Side chain choices in a minibinder against a DUF1330 protein

The target is a DUF1330 domain-containing protein from Pseudomonadota: MAAYFIFSHKVTDTNKLNNQYLPQSIDTFKGFDIEILVVDQNIEIIEGDTKNDRTVVLKFKNREQALGWYNCDAYQKVVHLRHESTDGTAVLCDEFDMNSI

The starting design is a helical minibinder of 77 residues: NLKEAEEEDMRRFLQTMAGLLRGLAENALGSAEAAEEIYQEMMSAIERGEVRDFQALLALFNRGIRKVKREQAAAAQ

Predicted structure:
């Protein structure tokens, strides 16, 4: 069952995010079945008290693949660049399947 | 001027990202030729101004991936 990493951030260092993190993090996707569904850095806040301006959604084949990527050595070497350039959250959730009743 | 500089910076960023997405396409599709075709479509769309942000680039990339996968499935029948 598919799983989704959802990142909700306020970008605090655009240069580091775009020129260091994004190229290096995308390179870590090799060997995982990842779909990049959303990378929006000009989001519209419809409701809620937040200054977030960036949403990313990555779809994985399953939760094991998602955690395998997040915890792999290649990604862990570069994740500090995201932590240094954004504030916010990263969550992992399962796809809802109406047929799984 | 400042607006023209910002647009040129976005174009260069999108071109860099298209190169990285080509690598992902080759991995996903098992075909350097298919990945190159998707890459050339992305680069052309950036040059013509049809793709002006990363979300639009991803939409074009995903469409290219889906098209090739459909063609590969048809060939396997």
């Amino acid at each position: 069952m598919a799983a989704y990493f959802i990142f909700s951030h306020k970008v605090t260092d655009t240069n580091k995010l775009n020129n260091q993190y994004l190229p290096q993090s995308i390179d870590t996707f090799k060997g995982f079945d990842i779909e990049i569904l959303v990378v929006d850095q000009n989001i519209e806040i419809i409701e809620g008290d937040t200054k977030n301006d960036r949403t990313v959604v990555l779809k994985f084949k399953n939760r094991e693949q998602a955690l395998g990527w997040y915890n792999c050595d290649a990604y862990q070497k570069v994740v500090h660049l995201r932590h240094e350039s954004t504030d916010g959250t990263a969550v992992l959730c399962d796809e809802f399947d109406m047929n799984s009743i | 001027n400042l607006k023209e500089a910002e647009e040129e910076d976005m174009r260069r960023f999108l071109q860099t990202m298209a190169g990285l997405l080509r690598g992902l396409a080759e991995n996903a599709l098992g075909s350097a030729e298919a990945a190159e075709e998707i890459y050339q479509e992305m680069m052309s769309a950036i040059e013509r101004g049809e793709v002006r942000d990363f979300q639009a680039l991803l939409a074009l990339f995903n469409r290219g991936i889906r098209k090739v996968k459909r063609e590969q499935a048809a060939a396997a029948q």

The site pairs a target helix, carrying Asn18, Pro23, Ile26 and Phe29, with a strand carrying Ile36 and Val39, and a loop joins the two. Binder helix 1 lays Phe13, Met17, Leu20 and Leu24 along the target helix, while binder helix 3 meets the strand with Phe54, Gln55, Leu58 and Asn62. All structures and binding effects here are computed by a predictive model rather than measured.

The first mutant combines L20F and L58F. In the starting design, binder Leu20 rests on target Pro23, and binder Leu58 on target Ile36 and Val39. The pair is predicted to bind worse, so the start remains the running best. The model finds no reliable placement for the mutant. The aromatic rings may be too bulky, but their effects cannot be separated.

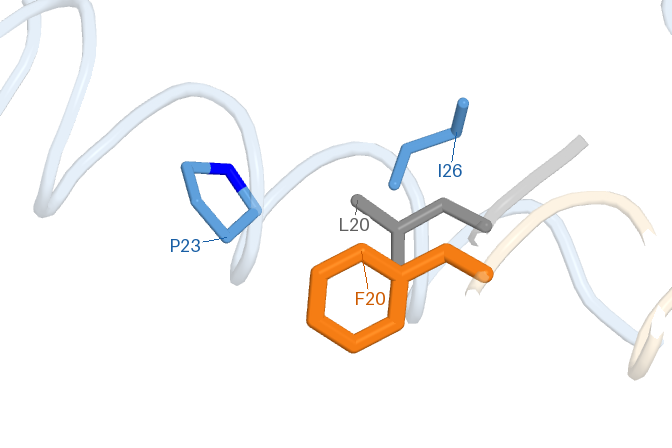
L20F near target Pro23 and Ile26, with the old side chain in gray, the new one in orange and target residues in blue. Each close-up shows one of several predicted models, with close polar atoms joined by dashes; the text follows the consensus of the predictions, so the two can differ.

Q55E changes a helix 3 glutamine that hydrogen bonds to the backbone of target Val39. It is disfavored by the calculation and dropped. The binding geometry becomes uncertain. Glutamate keeps the shape of glutamine, so a plausible cause is its negative charge close to target Asp40.

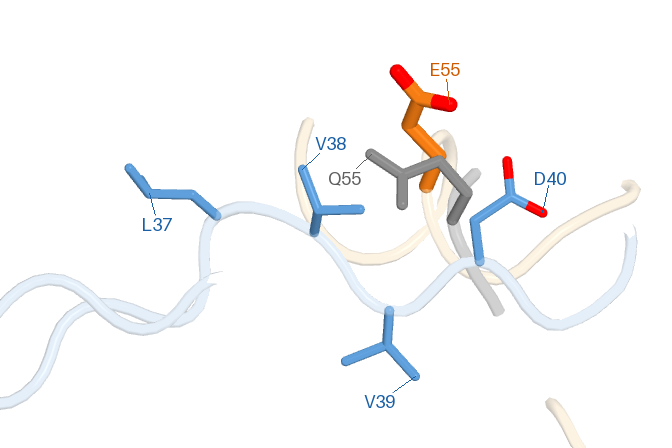
Q55E beside target Leu37, Val38, Val39 and Asp40.

L21K replaces a helix 1 leucine that only grazes target Ile36. The mutation is predicted to be deleterious, and leucine stays. No dependable complex emerges. Lysine may be costly to bury among nonpolar neighbors, or it may disturb the binder's own packing.

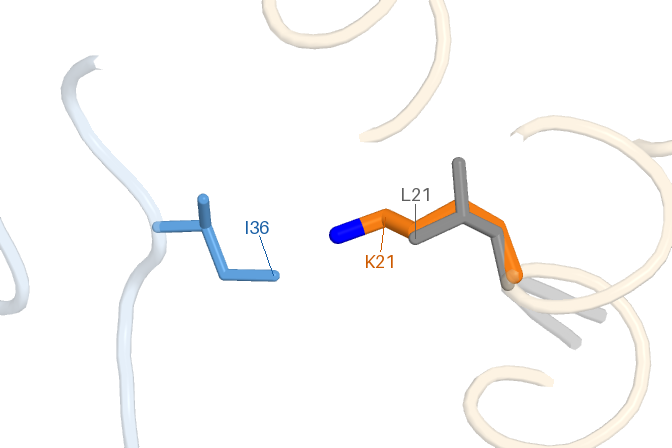
L21K with target Ile36.

L58V shortens the helix 3 leucine lying against target Ile36 and Val39. The modelled interaction gets much stronger, and this becomes the running best. Valine touches the same target residues. Elsewhere, binder Phe54 gains contact with target Leu22, and binder Gln55 loses its hydrogen bond to the target backbone. The smaller side chain probably lets helix 3 settle more comfortably onto the site.

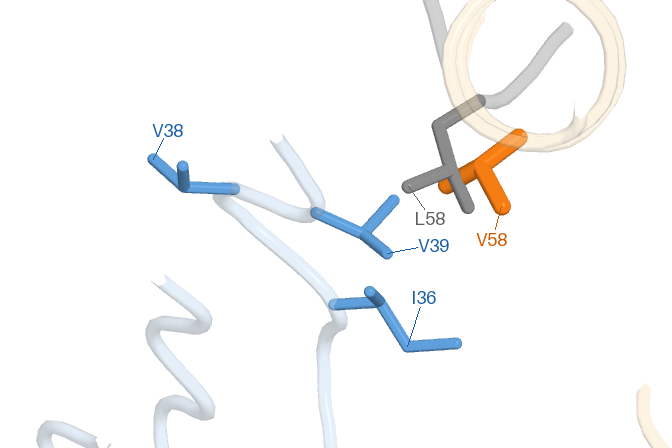
L58V facing target Ile36, Val38 and Val39.

Q55F puts an aromatic ring in place of binder Gln55, which now leans on target Val39 and Asp40. This mutant is predicted to bind far worse and is set aside. It cannot be placed with confidence. A rigid, nonpolar ring may be a poor match for this partly polar end of the strand.

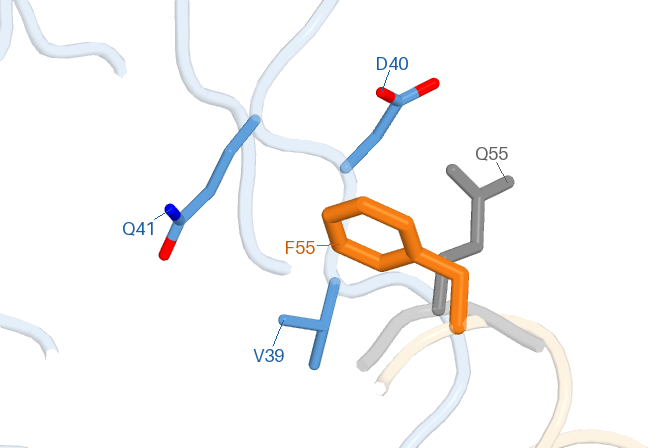
Q55F near target Val39, Asp40 and Gln41.

The next mutant pairs L20F with F54Y. Binder Leu20 sits on target Pro23, and binder Phe54 contacts target Leu22 and Val39. The calculation strongly disfavors the combination, leaving the running best unchanged. The binder shifts, with its Phe20 against target Ile26 and Asp27 and its Tyr54 keeping only Leu22. The added bulk may force that move, though this mutant alone cannot say which mutation is responsible.

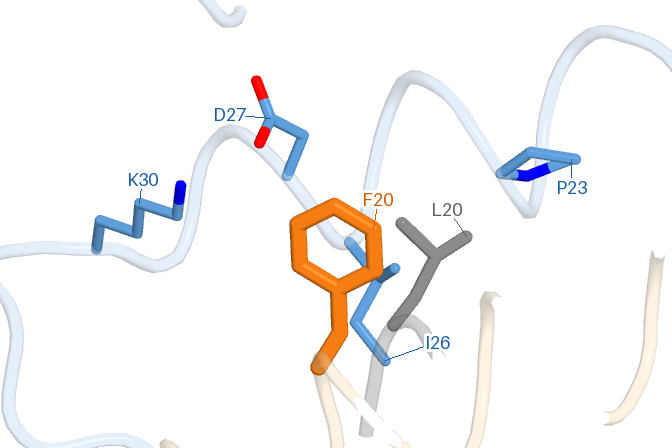
L20F among target Pro23, Ile26, Asp27 and Lys30.

N27D alters a helix 1 asparagine that brushes Lys30 and Gly31 in the target loop. It is predicted to be beneficial and is carried forward. Binder Asp27 lies against target Lys30 and hydrogen bonds to the backbone of Gly31. A negative charge near the lysine probably helps draw this part of the helix to the loop.

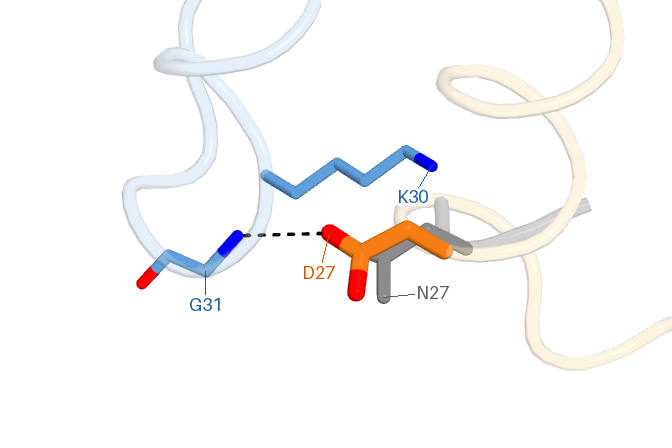
N27D at target Lys30 and Gly31.

V58L restores leucine where binder Val58 currently touches target Ile36. The modelled interaction gets much weaker, so valine is retained. Leucine reaches both Ile36 and Val39 on the target, so lost contact at this position is no explanation. As before, the longer side chain seems to fit less well between helix and strand.

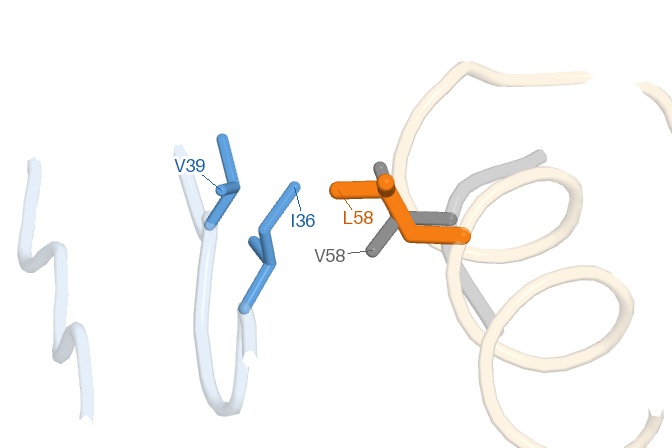
V58L opposite target Ile36 and Val39.

G23D adds an acidic side chain at a helix 1 glycine in marginal contact with target Lys30. The change is predicted to be neutral and is not kept. The aspartate hardly engages the lysine either, which suggests that having an opposite charge nearby is not enough.

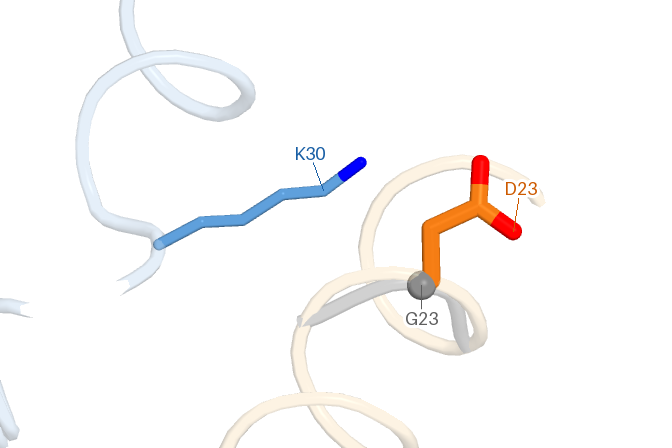
G23D with target Lys30.

L24M replaces a helix 1 leucine nestled against target Phe29 and Lys30. The mutant is predicted to bind worse, and the running best stands. Methionine keeps target Phe29 and reaches Ile26 and Ile36, but gives up Lys30. Its flexible chain may cost more to hold in place, or fill the space less snugly than branched leucine.

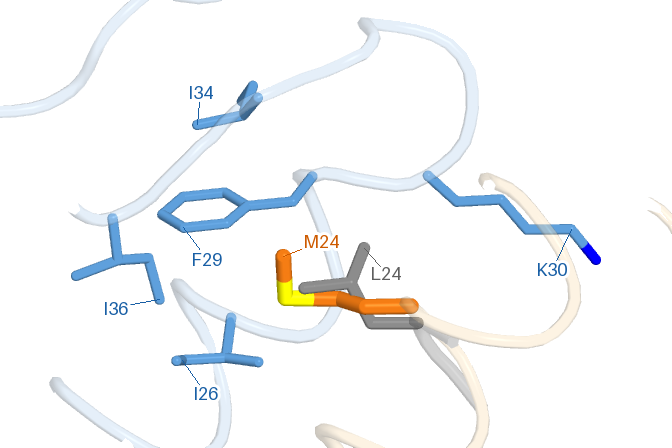
L24M among target Ile26, Phe29, Lys30, Ile34 and Ile36.

L20H and A28K come together on helix 1. Binder Leu20 contacts target Pro23, while binder Ala28 has no consistent partner. The pair is favored by the calculation, and both join the running best. Binder His20 lies against target Pro23 and Ile26, and hydrogen bonds to the Pro23 backbone and to target Asp27. Binder Lys28 reaches the backbone of target Ile34 with a hydrogen bond. Either residue's polar contacts could account for the gain.

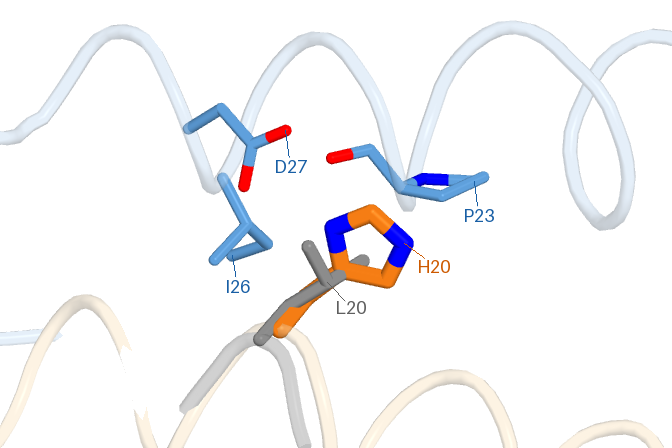
L20H beside target Pro23, Ile26 and Asp27.

D27Y replaces binder Asp27, which touches target Lys30 and bonds to the Gly31 backbone. Predicted binding is about the same, so aspartate stays. Tyrosine covers target Lys30 and Gly31 and hydrogen bonds to the backbones of Gly31 and Phe32, while binder Leu24 loses contact with Lys30. These gains and losses may cancel.

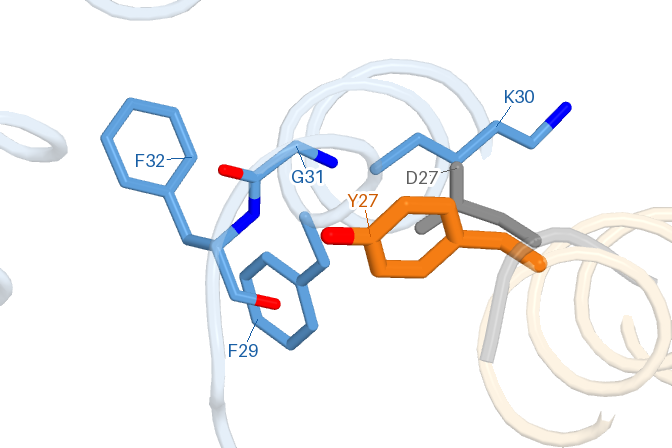
D27Y along target Phe29, Lys30, Gly31 and Phe32.

F54L removes the helix 3 ring that spans target Leu22 and Val39. The modelled interaction is essentially unchanged, and phenylalanine is kept. Leucine contacts only Val39, so the ring's reach to Leu22 appears dispensable in this design.

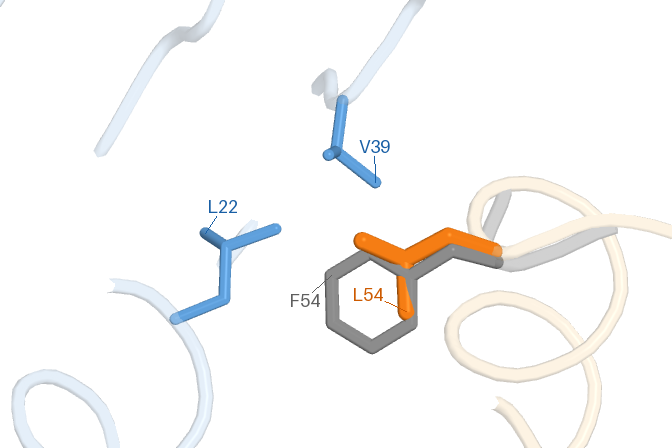
F54L with target Leu22 and Val39.

Another mutant combines F13W and V58R. Binder Phe13 rests against target Asn18 and Leu22, and binder Val58 against target Ile36 and Val39. Together the mutations are predicted to be strongly deleterious, and neither is adopted. The model settles on no trustworthy arrangement. A long, charged arginine on the nonpolar strand patch is a likely problem, but the larger tryptophan could also contribute.

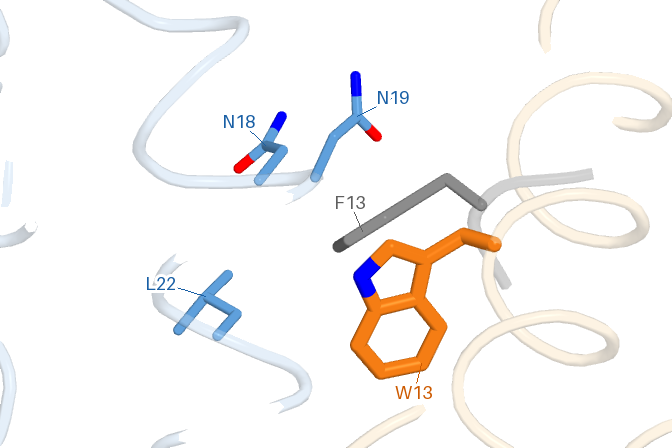
F13W near target Asn18, Asn19 and Leu22, with the mutant overlaid on the earlier design's pose.

A5G is then tried with F54L. Binder Ala5, in helix 1, makes no lasting target contact, while binder Phe54 touches target Leu22 and Val39. The calculation shows no real preference, and the running best stays. Binder Gly5 remains off the interface, and Leu54 again keeps just target Val39, consistent with F54L alone.

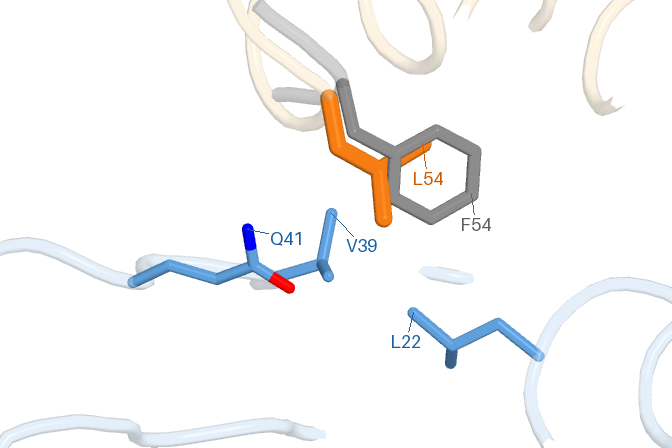
F54L near target Leu22, Val39 and Gln41.

F54Y on its own adds a hydroxyl to the binder ring lying on target Leu22 and Val39. It is predicted to be neutral and is not carried forward. Tyrosine preserves both contacts. This points toward L20F as the trouble in the earlier pairing with F54Y, although the binder has changed since then.

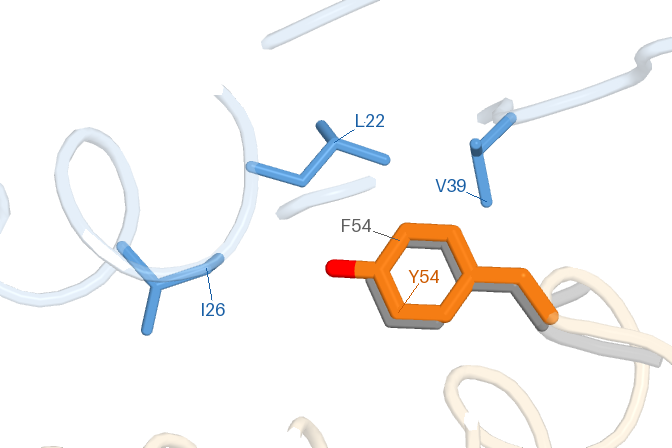
F54Y beside target Leu22, Ile26 and Val39.

R12Q removes the charge of a helix 1 arginine that has no regular partner on the target. The mutant is predicted to bind about equally well, and arginine stays. Glutamine also makes no persistent contact, which probably explains the indifference.

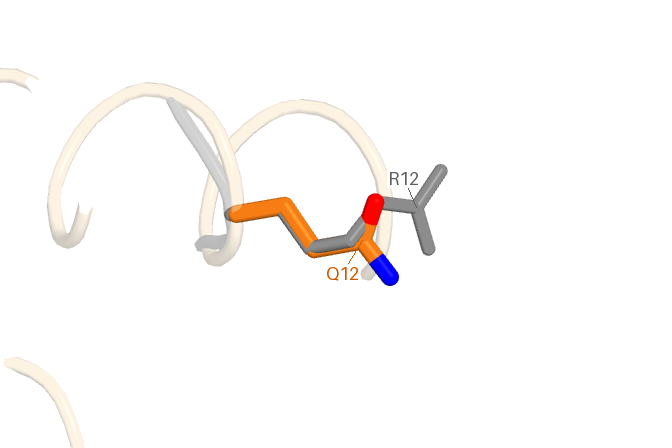
R12Q on the binder, with no target residue close enough to be drawn.

The best design overall carries L20H, N27D, A28K and L58V: NLKEAEEEDMRRFLQTMAGHLRGLAEDKLGSAEAAEEIYQEMMSAIERGEVRDFQALVALFNRGIRKVKREQAAAAQ

It is predicted to bind far better than the start, and its interface is modelled with confidence.

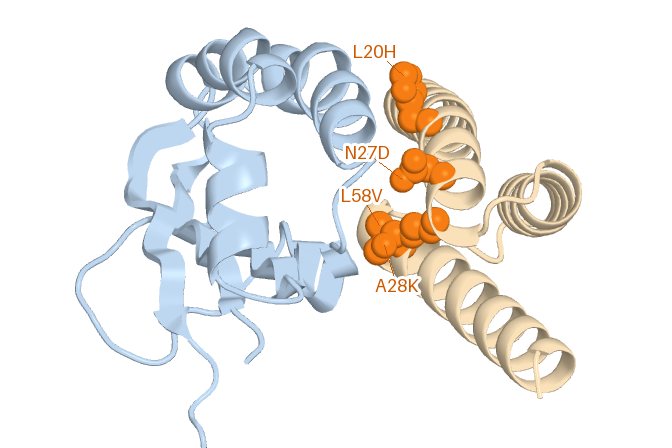
The final complex, with the target in pale blue, the binder in pale orange and the side chains of L20H, N27D, A28K and L58V as orange spheres.

Against this target, the predictions favor a closely fitted nonpolar center bordered by hydrogen bonds, many to the target backbone. The clearest preference is at binder position 58, where valine suits target Ile36 and Val39 much better than leucine. Along the target helix, binder Phe13, Met17, Leu21 and Leu24 supply the packing, with leucine favored over lysine at 21 and over methionine at 24. Binder position 54 is more forgiving and accepts phenylalanine, leucine or tyrosine.

Around that center, the calculation favors binder His20 and Lys28 as a pair, aspartate or tyrosine at 27 to bond to the target loop, and neutral, polar glutamine at 55. In the final model, binder Asn62 also bonds to the backbone of target Ile36, and binder Arg66 forms a salt bridge with target Glu35, though neither binder position is varied here. The predictions argue against glutamate or phenylalanine at binder position 55. They also caution against phenylalanine at 20, tryptophan at 13, and phenylalanine or arginine at 58, although those appear only in double mutants.